Side-chain replacements in a nanobody modelled against a Bosea DUF3297 family protein

The site on this DUF3297 family protein from Bosea posed a mixed chemical problem. Aliphatic and aromatic side chains lay among charged and polar ones across helix, strands and loops, so a binder had to accommodate greasy surface, charge and backbone groups within one footprint. All structures and binding outcomes here were predictions based on modelled interfaces, not measurements.

Target sequence: MTETLPDRLSSNPNSPFYNEELLAKDIGVRFKGAEKTNVEEYCVSEGWVRLTAGNAKDRHGNPMTIKLKGTVEPYFRKAD

Starting nanobody (VHH) sequence: QVQLQESGGGLVQPGGSLRLSCAASGDASSIKKLGWYRQSPGKQRELVATISRDGITNHVYSVKGRFTISRENAKNAWYLQMNSLKPEDTGVYYCHAVIGISNSSWGQGTQVTVSS

Residues are numbered sequentially along each chain, not by an antibody scheme. Each design carried one replacement in the binder and was compared with the reference, the best design up to that point, initially the starting nanobody.

The first design carried T50Q in CDR2, where the threonine had packed against target E20. With T50Q in place, the binder was predicted to underperform the reference. No reliable pose emerged, so the cause was uncertain, although the longer glutamine may have fitted poorly beside the salt bridge between binder K33 and target E20.

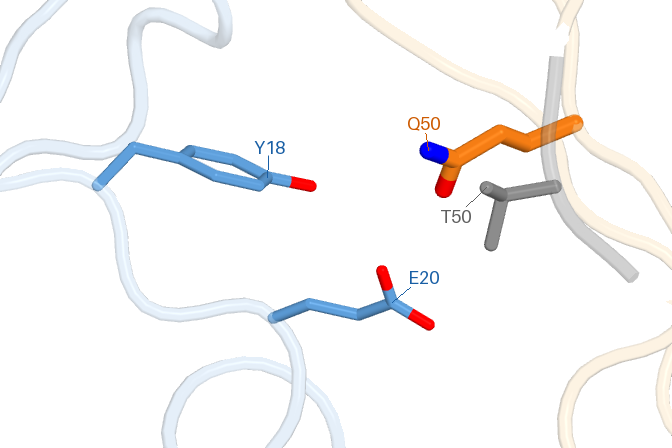
T50Q with target Y18 and E20, showing the old side chain in gray, the new one in orange and target residues in blue. Only one of the repeated predictions is pictured each time, with dashes for its possible hydrogen bonds; the discussion ignores those that don't recur across predictions.

S102L replaced a CDR3 serine that lay against target G28, hydrogen-bonded to the backbone of K36 and used its own backbone to bond to R77. If given this leucine, the binder was expected to be a far looser partner. The complex could not be modelled confidently. Leucine has no hydroxyl and was probably too bulky so near the target's backbone.

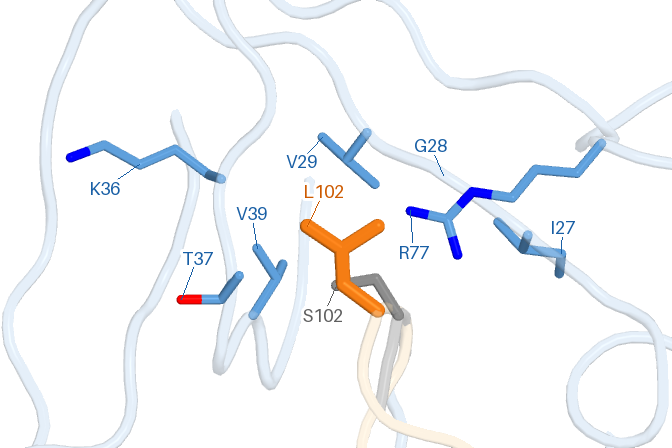
S102L with target I27, G28, V29, K36, T37, V39 and R77.

S102T exchanged the same serine, with its contacts to target G28, K36 and R77, for threonine. Once it was introduced, the nanobody became a tighter predicted binder, and this design became the reference. T102 lost the K36 bond but kept the other contacts and added packing on V29 and V39. Its extra methyl group plausibly reached these valines without the bulk of leucine.

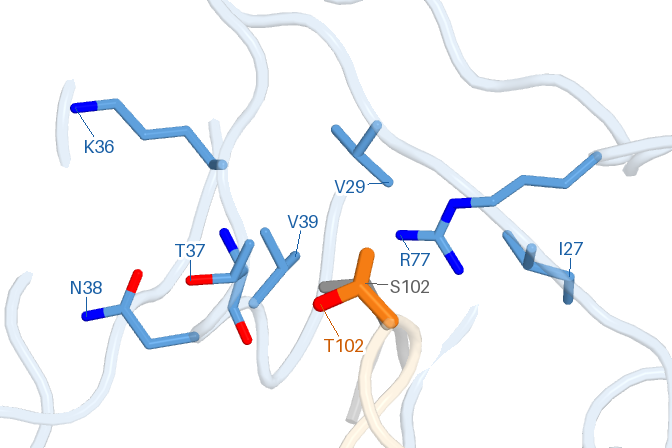
S102T with target I27, V29, K36, T37, N38, V39 and R77.

I101R altered the CDR3 isoleucine that packed against target L9, S10, L23, I27, V39, E40, E41 and Y42 and formed a backbone-to-backbone hydrogen bond with V39. Predicted affinity after I101R was greatly reduced. No dependable pose was found. Despite the nearby glutamates, a long, charged side chain probably suited this largely hydrophobic pocket poorly.

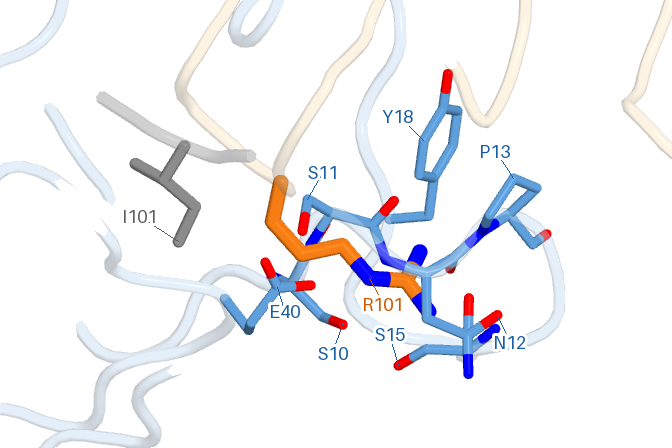
I101R laid onto the earlier design's pose, with target S10, S11, N12, P13, S15, Y18 and E40.

G100N added a side chain to a CDR3 glycine that had only grazed target S11, V39 and E40. The replacement boosted computed affinity and was carried forward in the reference alongside T102. N100 packed on target N38, V39 and E40, although binder K32 lost its hydrogen bond to target S11. A compact amide seemed to fill unused space along this partly polar stretch.

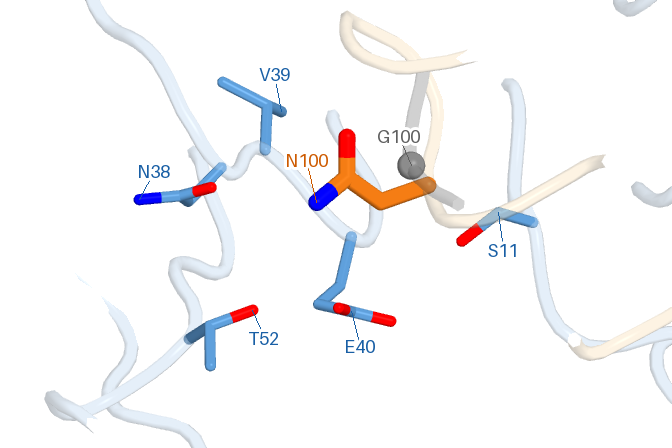
G100N with target S11, N38, V39, E40 and T52.

N100K then replaced that asparagine, which rested on target N38, V39 and E40. The prediction for this design was reduced binding. Lysine still touched N38 and E40, but left V39 and formed no salt bridge, suggesting that close fit mattered more here than complementary charge.

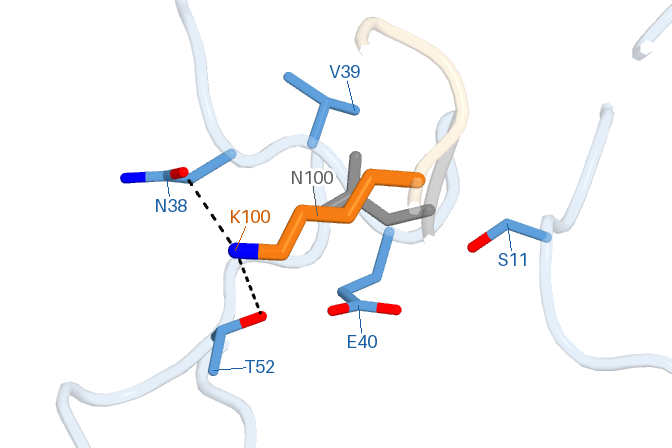
N100K with target S11, N38, V39, E40 and T52.

I101Y put tyrosine in place of the isoleucine seated among target L9, L23, I27, V39 and Y42. With I101Y in place, the binder appeared in the model to fall far short of the reference. Its position on the target was uncertain, perhaps because a rigid ring with a polar tip could not fit where isoleucine had.

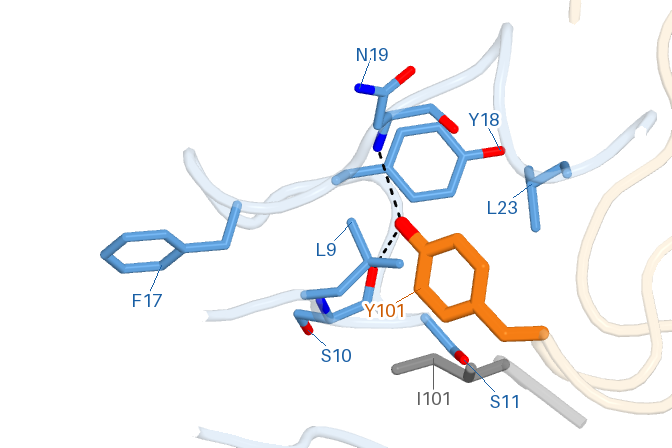
I101Y with target L9, S10, S11, F17, Y18, N19 and L23.

N103R changed a CDR3 asparagine that only brushed target N38. If offered this variant, the target was predicted to find it an essentially unchanged partner, so the reference stood. R103 packed on target T37. Binder T102 also gained packing on T37 and traded a hydrogen bond to the N38 backbone for one to that of T37, while binder K32 reached target P63. These shifts apparently brought no net benefit.

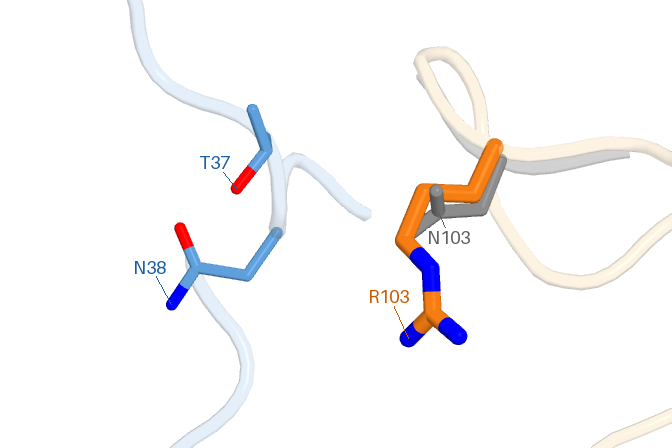
N103R with target T37 and N38.

I101L substituted an isomer for the isoleucine in the pocket lined by target L9, L23, I27, V39 and Y42. Once it was introduced, the nanobody became a much weaker predicted binder. Leucine kept most contacts, including the V39 backbone bond, and its own backbone gained a bond to S11, but it no longer reached I27. The pocket may have required isoleucine's branching pattern, though so small a contact change did not fully explain the loss.

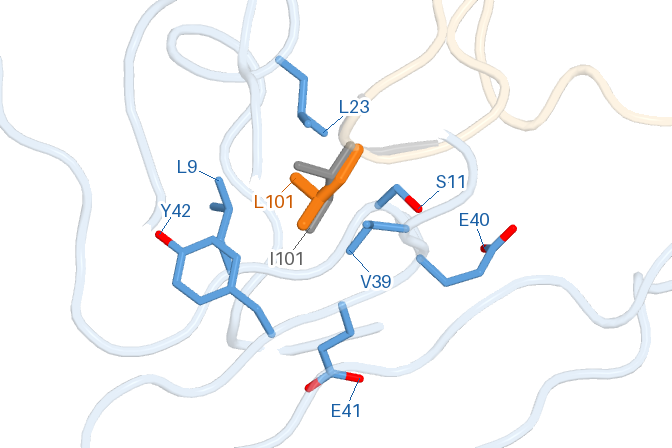
I101L with target L9, S11, L23, V39, E40, E41 and Y42.

S104E replaced a CDR3 serine in glancing contact with target L23 and K25. Computed affinity after S104E was sharply reduced. The new carboxylate sat close to target D26, and repulsion between these like charges probably outweighed a hydrogen bond gained between binder N103 and the backbone of target N38.

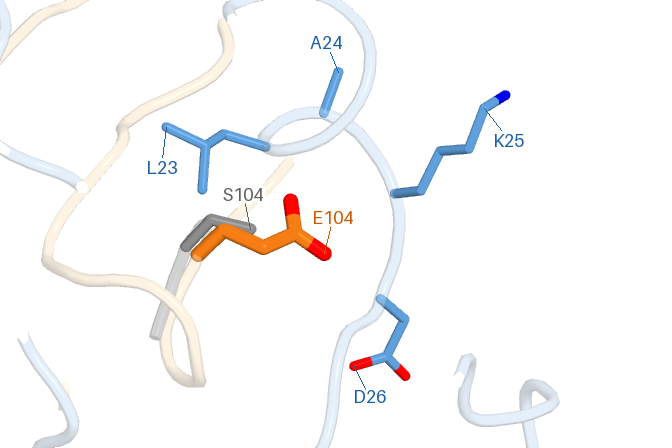
S104E with target L23, A24, K25 and D26.

R53L removed a CDR2 arginine that hydrogen-bonded to the backbone of target G61. The replacement compromised predicted affinity. Leucine made no persistent contact with the target, presumably lacking both the reach and the donor groups needed to engage that loop.

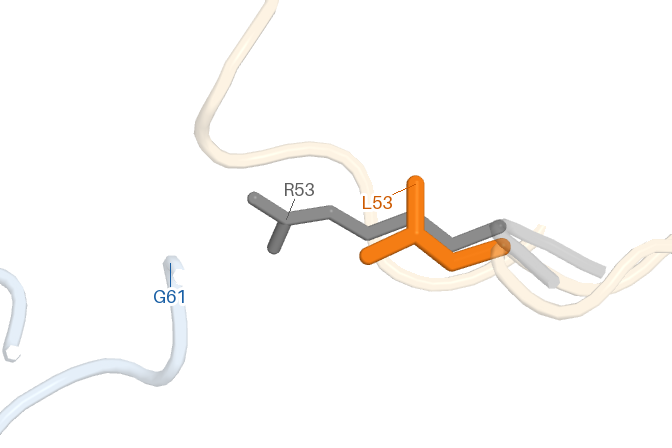
R53L with target G61.

I99R changed a CDR3 isoleucine that scarcely met target S11 and E40. The model's call was weaker binding. Arginine made the same marginal contacts and no salt bridge with E40, so the contacts did not explain the decline.

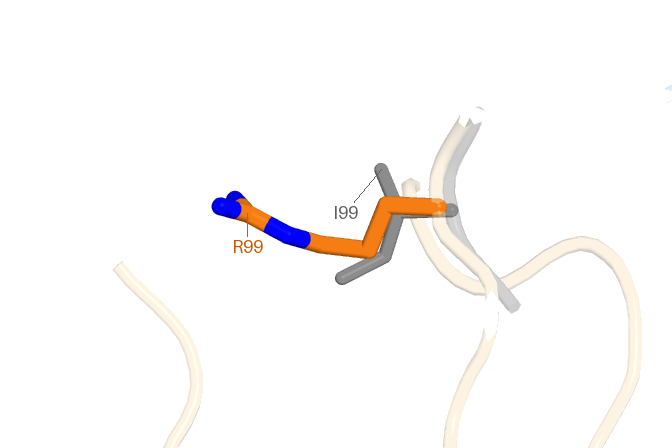
I99R, with no target residue close enough to be drawn.

H96Y replaced a CDR3 histidine that packed on the target's helical residue A24. With H96Y in place, the binder was predicted to underperform the reference by a wide margin. Tyrosine packed on target L23 and A24 and hydrogen-bonded to both backbones, and binder N103 bonded to the target N38 backbone. However, binder V98 lost target L23, and binder K33 lost target P13. The larger ring may have won its contacts by displacing its neighbours.

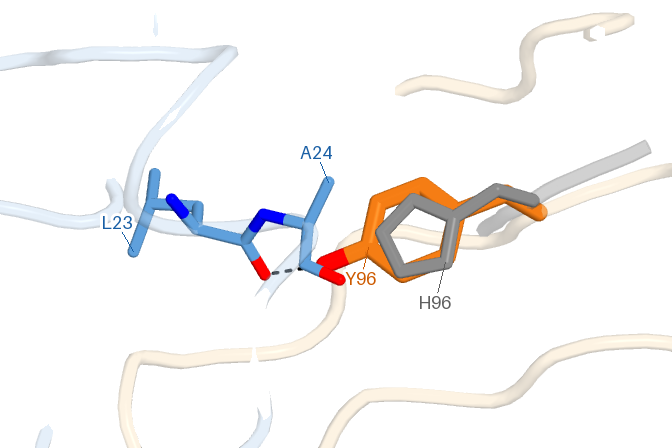
H96Y with target L23 and A24.

H96F exchanged the same histidine, resting on target A24, for phenylalanine. If so equipped, the binder was expected to be a looser partner, though the loss was smaller than with tyrosine. F96 packed on target L23 and A24, and binder N103 again gained its backbone bond to target N38. Binder V98 again lost L23, but K33 kept P13, consistent with milder crowding by a ring lacking the hydroxyl.

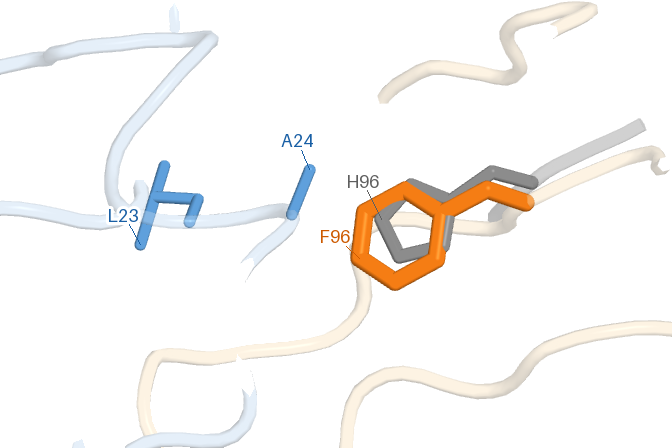
H96F with target L23 and A24.

S104N returned to the serine that lightly touched target L23 and K25. Once it was introduced, the nanobody became a tighter predicted binder, and this design became the reference. N104 hydrogen-bonded to the backbones of L23 and K25 and packed on A24. A neutral amide could evidently reach these groups at the end of the helix without the repulsion from D26 inferred for glutamate.

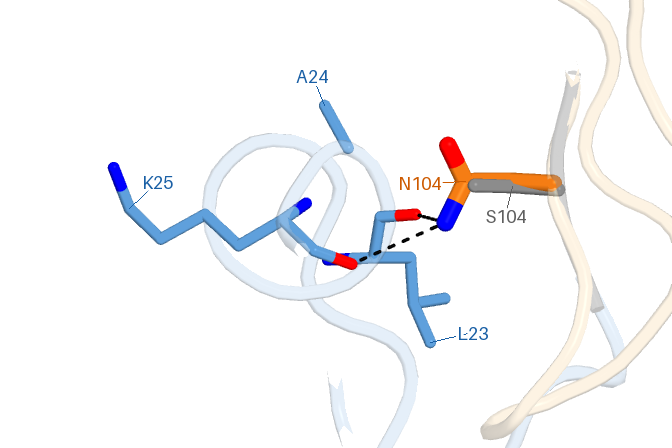
S104N with target L23, A24 and K25.

I101W placed tryptophan at the position where isoleucine packed among target L9, L23, I27, V39 and Y42. Predicted affinity after I101W was greatly reduced. No trustworthy pose was obtained, most likely because the indole was too large for the pocket.

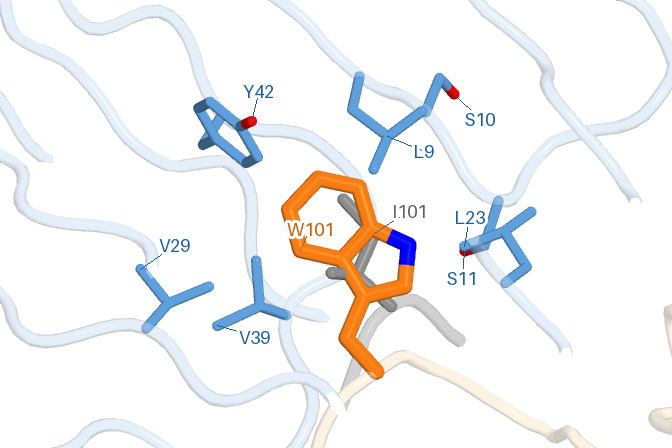
I101W with target L9, S10, S11, L23, V29, V39 and Y42.

The best design overall combined G100N, S102T and S104N. It had a confidently modelled interface and was predicted to bind far better than the starting nanobody.

Final sequence: QVQLQESGGGLVQPGGSLRLSCAASGDASSIKKLGWYRQSPGKQRELVATISRDGITNHVYSVKGRFTISRENAKNAWYLQMNSLKPEDTGVYYCHAVINITNNSWGQGTQVTVSS

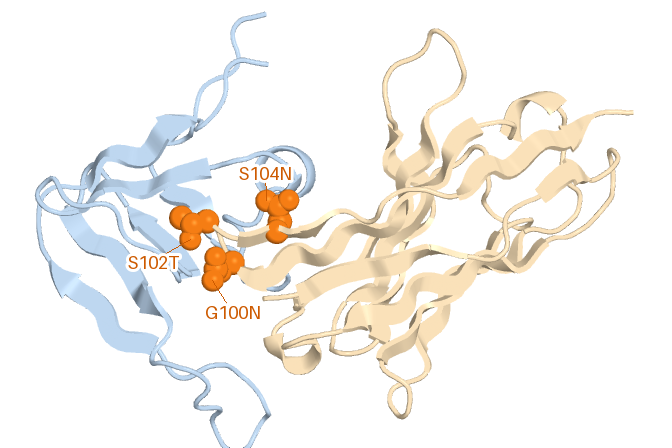
The whole final complex, with the target in pale blue, the binder in pale orange and side chains that differ from the start as orange spheres.

Taken together, the predictions favored an interface carried by CDR3, with I101 in the target's hydrophobic pocket and its backbone paired with target V39. Compact, neutral polar residues suited the flanks: asparagine at 100 against target N38 to E40, threonine at 102 against V29 and V39, and asparagine at 104 bonding to the L23 and K25 backbones. Binder H96 and V98 covered target A24 and L23, while the CDR1 lysines K32 and K33, never varied, formed salt bridges with target E40 and E20. The predictions also favored retaining binder T50, R53 and I99, whereas position 103 tolerated arginine without gain. They argued against arginine, aromatics or even leucine at 101, leucine at 102, lysine at 100, larger rings at 96, and a negative charge at 104 beside target D26.